Researcher: How does a nanobody grip a site where hydrophobic side chains lie among charged residues and exposed backbone? The target is a nucleotidyltransferase domain-containing protein from Actinomycetota.

Target sequence: MTQGHTIETRREDVHVEVRLDGVVVASSGRPVLLDETGLPTRYYLPKEDVQAELRPISLRTHCPFKGDASYWTIQTEAGTHDGIAWSYEEPKEGAEDIQGLVAFFDDRAEVVVGTG

Starting nanobody: EVQLLESGGGEVQPGGSLRLSCAASGFTFSDAYMSWYRQAPGKQREWVSTIASNGNTAYAESVKGRFTISRDNAKNTLYLQMSSLRAEDTAVYYCAKANDPGHPLSEKYASWGQGTLVTVKP

Structure prediction before any mutation:
Amino acid sequence: MTQGHTIETRREDVHVEVRLDGVVVASSGRPVLLDETGLPTRYYLPKEDVQAELRPISLRTHCPFKGDASYWTIQTEAGTHDGIAWSYEEPKEGAEDIQGLVAFFDDRAEVVVGTG
Amino acid sequence: EVQLLESGGGEVQPGGSLRLSCAASGFTFSDAYMSWYRQAPGKQREWVSTIASNGNTAYAESVKGRFTISRDNAKNTLYLQMSSLRAEDTAVYYCAKANDPGHPLSEKYASWGQGTLVTVKP
């Protein structure tokens, strides 16, 4: 039972670019924005809008509110970014809008949000 | 007050082994996702390995097959067994506790120890 913890998803007319080592690795005009108690807004992008190969890693983690997270590695010319992105392939009730979408750690990747 | 204290670093020859420990206090250790990170001189800190509260483990590609993460919940201690060490493994190794259980690989939302130096001689 969630007590004081909320998760809300929404869509806005925004464009999200994700960069690693100065290179665009994802670009999407159709993000799902997720707001969660105590956390910054997360931008979940369709995997088809990721320009780099998403290589799965074995880590699985459990969020009691969103379900089990999968993690992905991206390699750029400059290096390997292990576990740089996550997704919920079978999210719990209440988080269905992010099923199969990927989000990036904004303290390890440059996530740029603009209009348009 | 989360406290994380790494130990076990030192100098080692290529191909050698070391075991790092991280003594933890100030939180329920058995519930936490725990990680090792490392930072080589002049480089950004990089993820090495994570062990989930249920014991599930994952490793950075550069260390798979050579490093083993483990935990002893009775002793509130995280371990990293390193073998087949290479010069590129030279770094300060940091113990980290995830503060965001939904995103245990977030560096911004983690508590950190002060690190232990591992030097692999060329």

Modeller: It has to cover the nonpolar surface while finding partners for the polar groups it takes out of water. All structures and outcomes here are computed, not measured. Numbering is sequential along each chain, with no antibody scheme.

Researcher: What does Tyr33→Arg + Leu105→Tyr do, in CDR1 and CDR3?

Modeller: The pair is predicted to be deleterious, so the start remains the running best. Binder Tyr33 originally meets target Thr61 and hydrogen-bonds to the His62 backbone, while binder Leu105 nestles among target Leu59, Tyr71, Gly83 and Phe105. The variant cannot be placed reliably, and neither edit can be blamed alone.

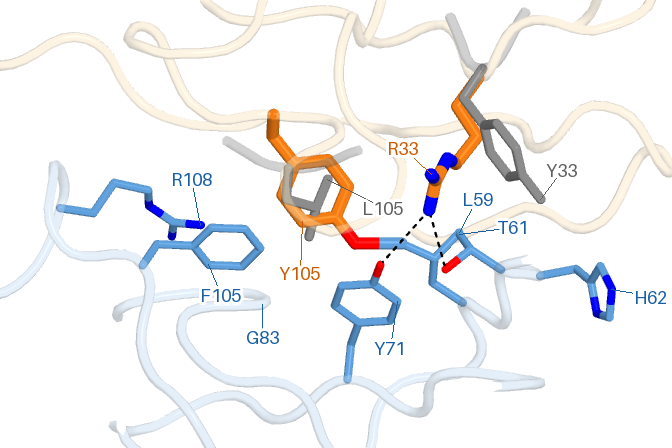
Tyr33→Arg + Leu105→Tyr near target Thr61, His62, Tyr71 and Phe105, with old side chains gray, new ones orange and target residues blue. The close-ups each come from a single predicted structure, whose polar contacts are dashed; only those that persist from model to model count as bonds in the text.

Researcher: And Tyr33→Lys + Asp100→Arg?

Modeller: Computed binding goes down sharply. The pair removes the same tyrosine and reverses a CDR3 charge that only grazes target Leu39. Without a trustworthy pose, the cause stays open.

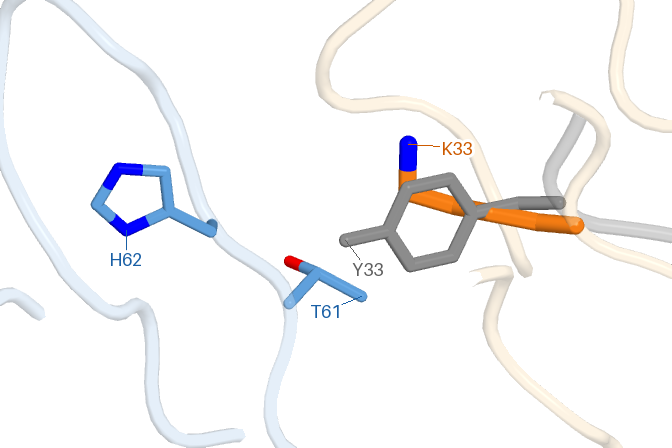
Tyr33→Lys beside target Thr61 and His62.

Researcher: What about Ser53→Tyr + Ala58→Gly, in CDR2?

Modeller: This is computed to be strongly favorable and becomes the running best. Binder Tyr53 brushes target His62, where serine has no lasting contact. Binder Gly58 only skims target Ser58 and Leu59, whereas alanine rests against Leu59. Such light contacts do not explain so large a gain.

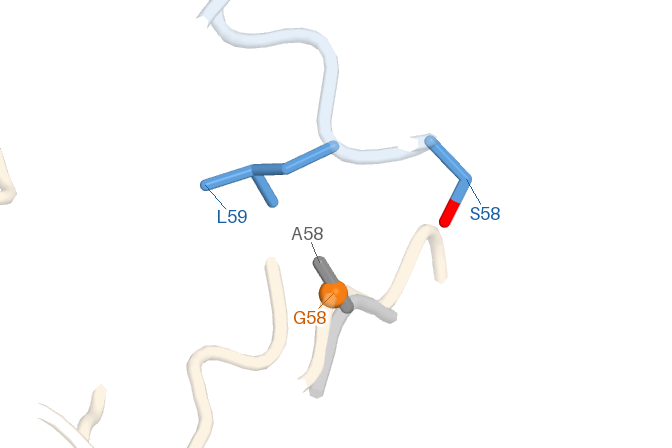
Ala58→Gly beside target Ser58 and Leu59.

Researcher: How does neighboring Thr57→Leu fare?

Modeller: It is predicted to be neutral and is not kept. Either residue hydrogen-bonds to target Ser58 through its own backbone, which probably makes the side chain unimportant.

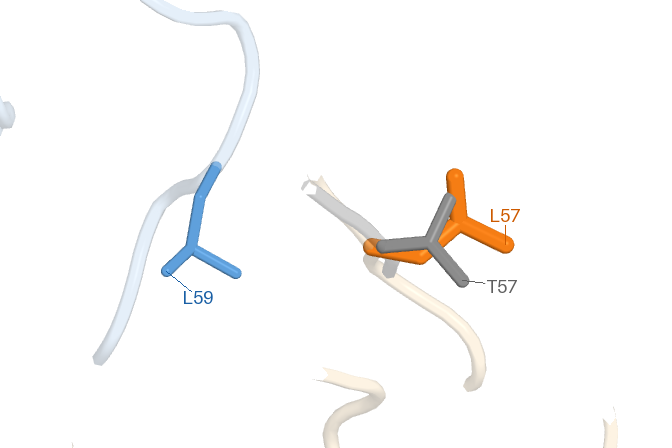
Thr57→Leu near target Leu59.

Researcher: What happens with Tyr33→Ile?

Modeller: Computed binding goes up, and the edit joins the running best. Isoleucine gives up the hydrogen bond to target His62 but still lies against Thr61, and binder Pro104 gains contact with target Tyr71. A compact, branched hydrocarbon may let this region settle more snugly.

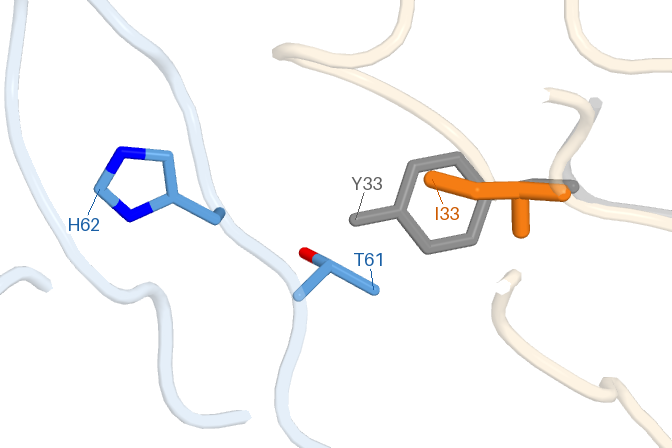
Tyr33→Ile with target Thr61 and His62.

Researcher: And Asn56→Thr, in CDR2?

Modeller: That is computed to be unfavorable. Threonine keeps the contact with target Leu59 and the hydrogen bond to the Arg60 backbone, but no longer packs against Arg60. Binder Pro104 also loses target Thr61. A new backbone hydrogen bond between binder Thr57 and target Leu59 apparently cannot compensate.

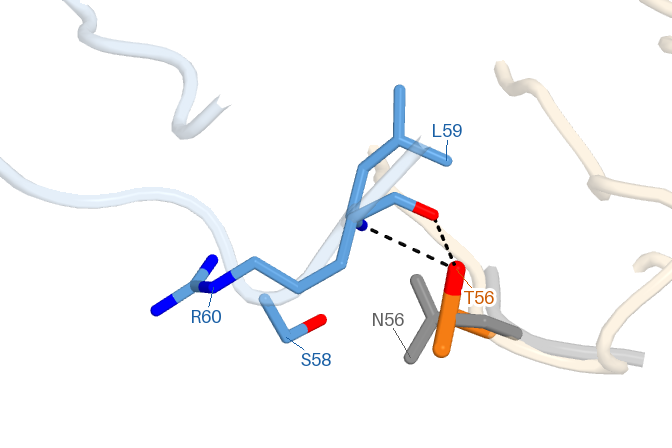
Asn56→Thr alongside target Ser58, Leu59 and Arg60.

Researcher: What about Ile33→Leu + Asn56→Gly?

Modeller: Together they are predicted to be strongly deleterious. Leucine still meets target Thr61, but glycine loses asparagine's hold on target Leu59 and Arg60. Binder Leu105 also loses its backbone hydrogen bond to target Arg108. The contacts cast suspicion on the glycine, though this trial does not isolate it.

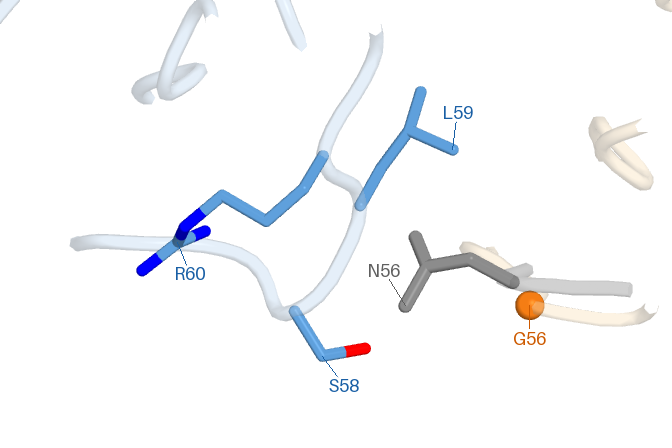
Asn56→Gly alongside target Ser58, Leu59 and Arg60.

Researcher: What does Glu107→Pro do in CDR3?

Modeller: It is predicted to be beneficial and is carried forward. Proline stays against target Arg108 while losing the backbone hydrogen bond to target Asp107, and binder His103 gains contact with target Phe105. Proline restricts the backbone, so it may hold the loop in a suitable shape.

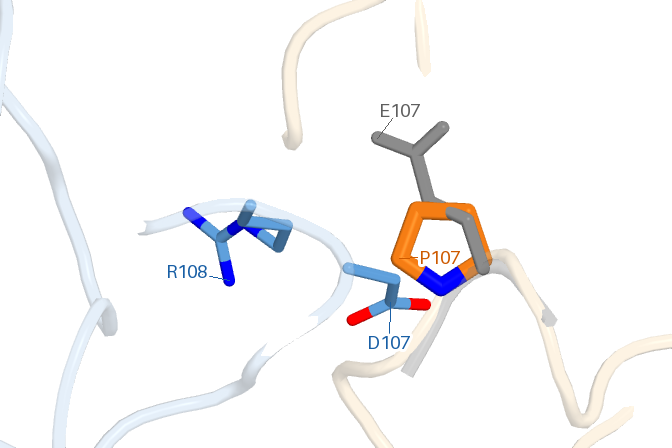
Glu107→Pro beside target Asp107 and Arg108.

Researcher: And Thr57→Gly?

Modeller: Computed binding is about unchanged, so threonine stays. The backbone hydrogen bond to target Ser58 survives without a side chain. Binder Tyr53 loses a hydrogen bond to target His62, and binder Asn56 its packing against target Arg60, at no evident cost.

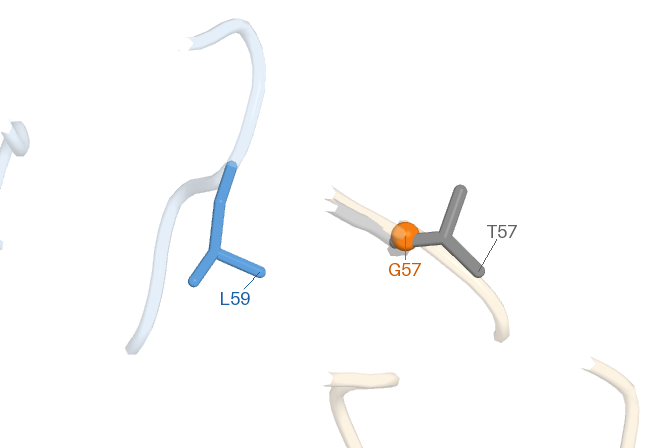
Thr57→Gly near target Leu59.

Researcher: How about Thr50→Ile + His103→Val, in CDR2 and CDR3?

Modeller: The pair is computed to be highly unfavorable. Binder position 50 still touches target Leu59. Valine retains target Trp86 and Phe105 but loses histidine's hydrogen bond and packing with target Arg42. Binder Glu61 also loses its salt bridge to target Arg55, and binder Leu105 leaves target Leu59. Either edit could be responsible.

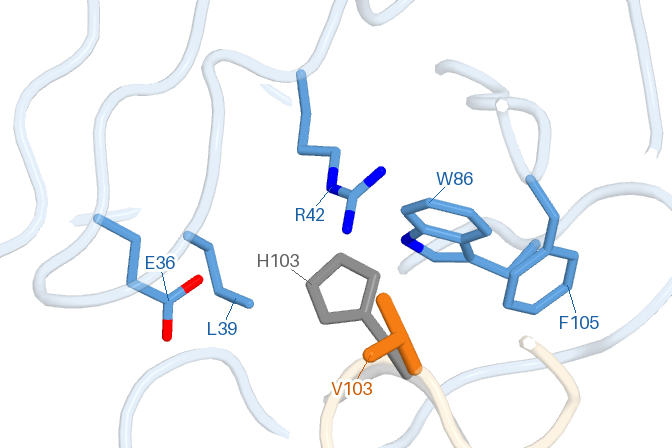
His103→Val among target Arg42, Trp86 and Phe105.

Researcher: What about Leu105→Val?

Modeller: Computed binding goes down steeply. Valine keeps target Phe105 and the backbone hydrogen bond to Arg108, but no longer reaches Leu59, Tyr71 or Gly83. One carbon shorter, it probably leaves this hydrophobic pocket underfilled. Losses elsewhere include the salt bridge to target Arg55.

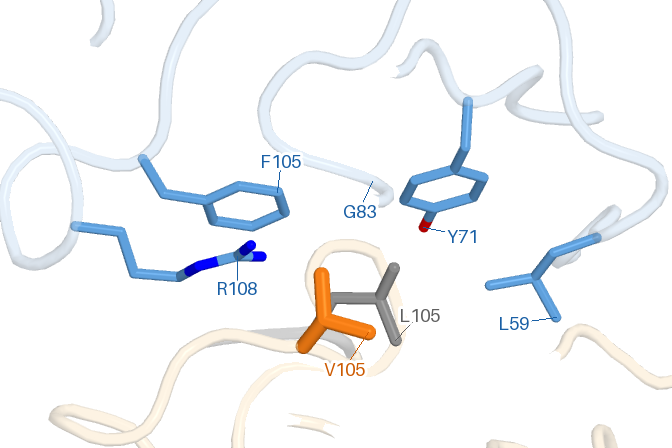
Leu105→Val among target Leu59, Tyr71, Gly83 and Phe105.

Researcher: What does Gly58→Ala do?

Modeller: Restoring alanine is predicted to be deleterious, so glycine stays. The methyl group adds packing against target Leu59, while binder Asn56 gains a hydrogen bond to the target Ser58 backbone and stops packing against Arg60. Glycine may allow CDR2 a better backbone fit, which extra contact does not replace.

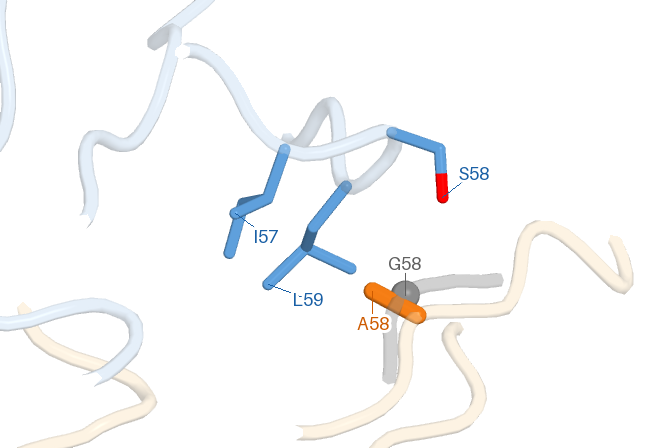
Gly58→Ala beside target Ile57, Ser58 and Leu59.

Researcher: And Gly58→Arg + Tyr109→Ile?

Modeller: This is computed to be very unfavorable. In the running best, binder Gly58 skims target Ser58 and Leu59, and CDR3's Tyr109 leans on target Leu39. Arginine may crowd the site, but with paired edits and no dependable pose, that is conjecture.

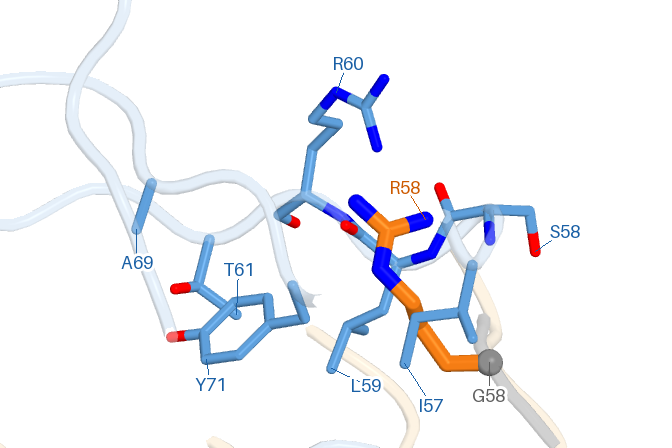
Gly58→Arg, laid onto the earlier design's pose, near target Ser58, Leu59 and Tyr71.

Researcher: How does Asp100→Glu fare?

Modeller: It is predicted to be neutral and is not adopted. The longer side chain makes fuller contact with target Leu39. Elsewhere, a backbone hydrogen bond to target Leu59 appears and the bond to target His62 disappears, so the changes may cancel.

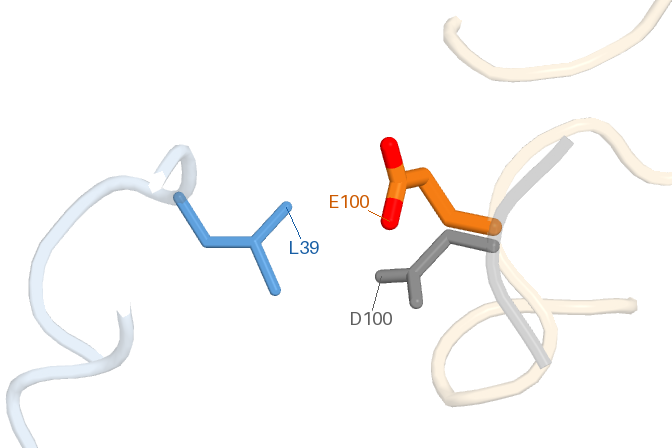
Asp100→Glu beside target Leu39.

Researcher: What about Thr57→Pro?

Modeller: Computed binding holds roughly steady, and the running best stands. Even proline preserves the backbone hydrogen bond to target Ser58. Binder Asn56 loses packing against target Leu59 and Arg60, perhaps offset by new contacts from binder Tyr53 and Tyr109 to target His62 and Arg42, respectively.

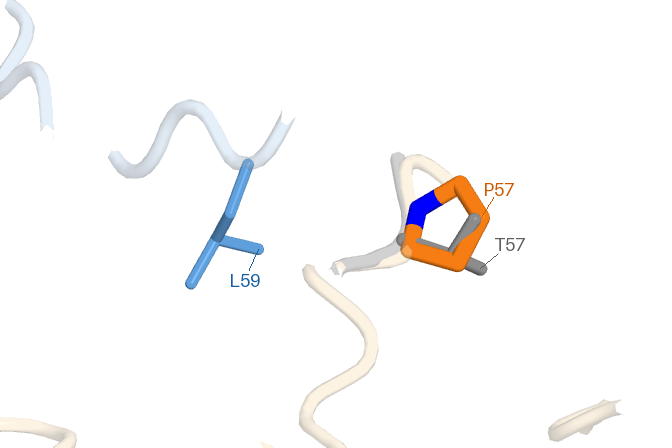
Thr57→Pro near target Leu59.

Researcher: And Asp100→Glu + Pro107→Glu?

Modeller: Computed binding goes down, although binder Glu100 reaches target Leu39 and binder Glu107 recovers the backbone hydrogen bond to target Asp107. Since Asp100→Glu alone is predicted to be neutral, losing proline is the likely cause, consistent with a role in shaping the loop.

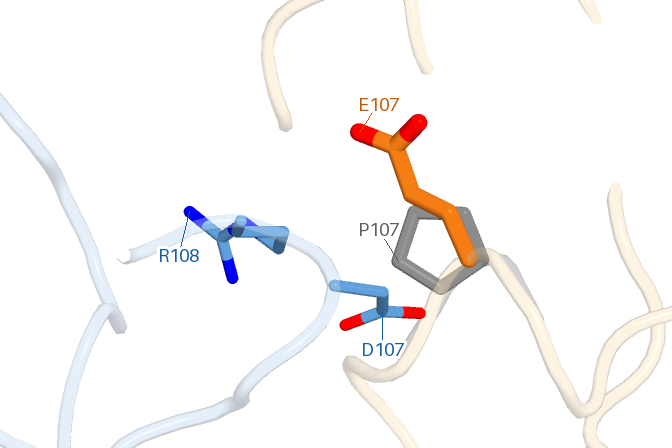
Pro107→Glu beside target Asp107 and Arg108.

Researcher: What does Ile33→His do?

Modeller: The edit is computed to be unfavorable. Histidine still contacts target Thr61, while binder Tyr53 loses its hydrogen bond to target His62. That bond also vanishes in neutral trials, so a likelier reason is that a flat, polar ring, like tyrosine's, fits less well than isoleucine.

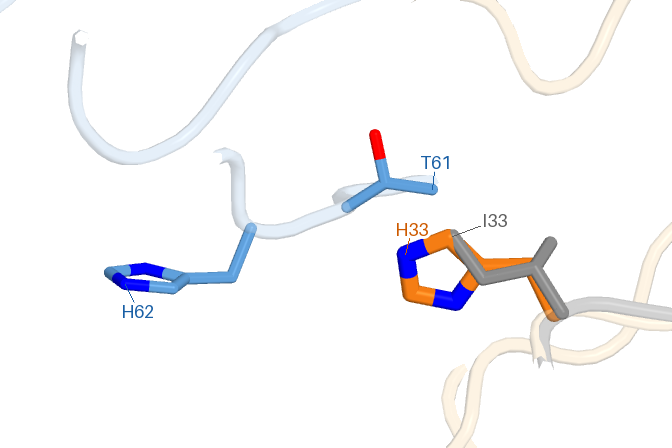
Ile33→His with target Thr61 and His62.

Researcher: How about His103→Phe + Leu105→Arg?

Modeller: That is predicted to be severely deleterious. Phenylalanine touches target Arg42 and Trp86, but loses Phe105 and the hydrogen bond to Arg42. Arginine retains target Leu59 and Tyr71 but loses Gly83, Phe105 and the bond to Arg108. The salt bridge to target Arg55 also goes. A charge in this pocket is plausibly costly, though the edits are not separated.

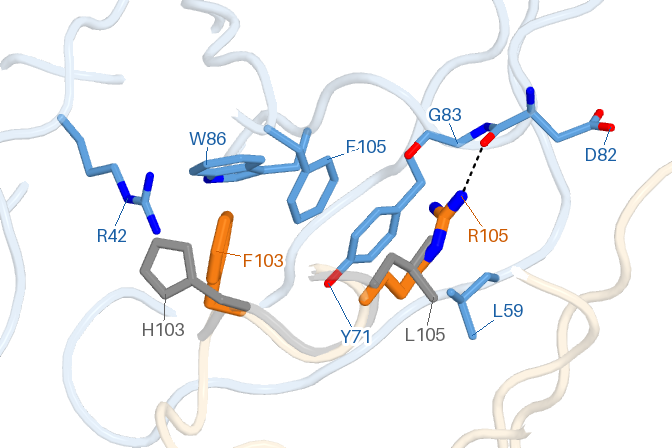
His103→Phe + Leu105→Arg among target Arg42, Leu59, Tyr71, Trp86 and Phe105.

Researcher: Which design is best overall?

Modeller: The one carrying Tyr33→Ile + Ser53→Tyr + Ala58→Gly + Glu107→Pro. Its computed binding is far better than the start's, and its interface is confidently modelled.

Its sequence: EVQLLESGGGEVQPGGSLRLSCAASGFTFSDAIMSWYRQAPGKQREWVSTIAYNGNTGYAESVKGRFTISRDNAKNTLYLQMSSLRAEDTAVYYCAKANDPGHPLSPKYASWGQGTLVTVKP

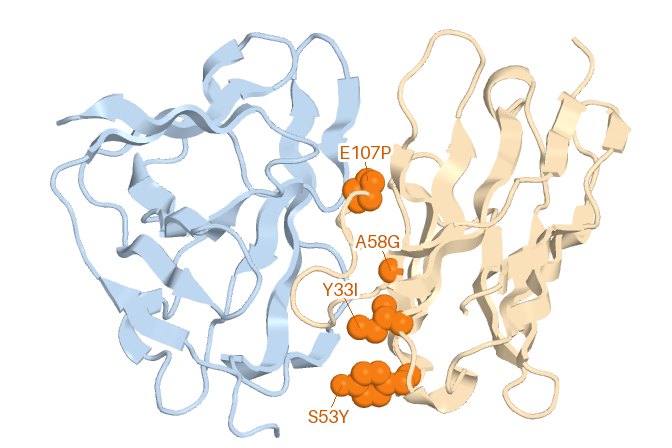
The whole final complex, with the target pale blue, the binder pale orange and side chains that differ from the start as orange spheres.

Researcher: What does this target want from a binder?

Modeller: In CDR3, the predictions favor Leu105 filling the pocket of target Leu59, Tyr71, Gly83 and Phe105, and a rigid Pro107 against target Arg108. Binder His103 offers both a ring and a hydrogen bond to target Arg42, though it is only replaced in paired edits.

Along the target stretch from Ser58 to His62, they favor an aliphatic Ile33, the amide of Asn56 and a minimal Gly58 in the binder. Tyr53's own contribution is unresolved. Binder position 57 works through its backbone and tolerates varied side chains, and position 100 accepts either acid.

The predictions argue against shortening binder Leu105, enlarging Gly58, trading Asn56 for threonine or placing a polar ring at 33. Positive charges at binder positions 33, 58, 100 and 105 also fare poorly, though each appears only alongside another edit.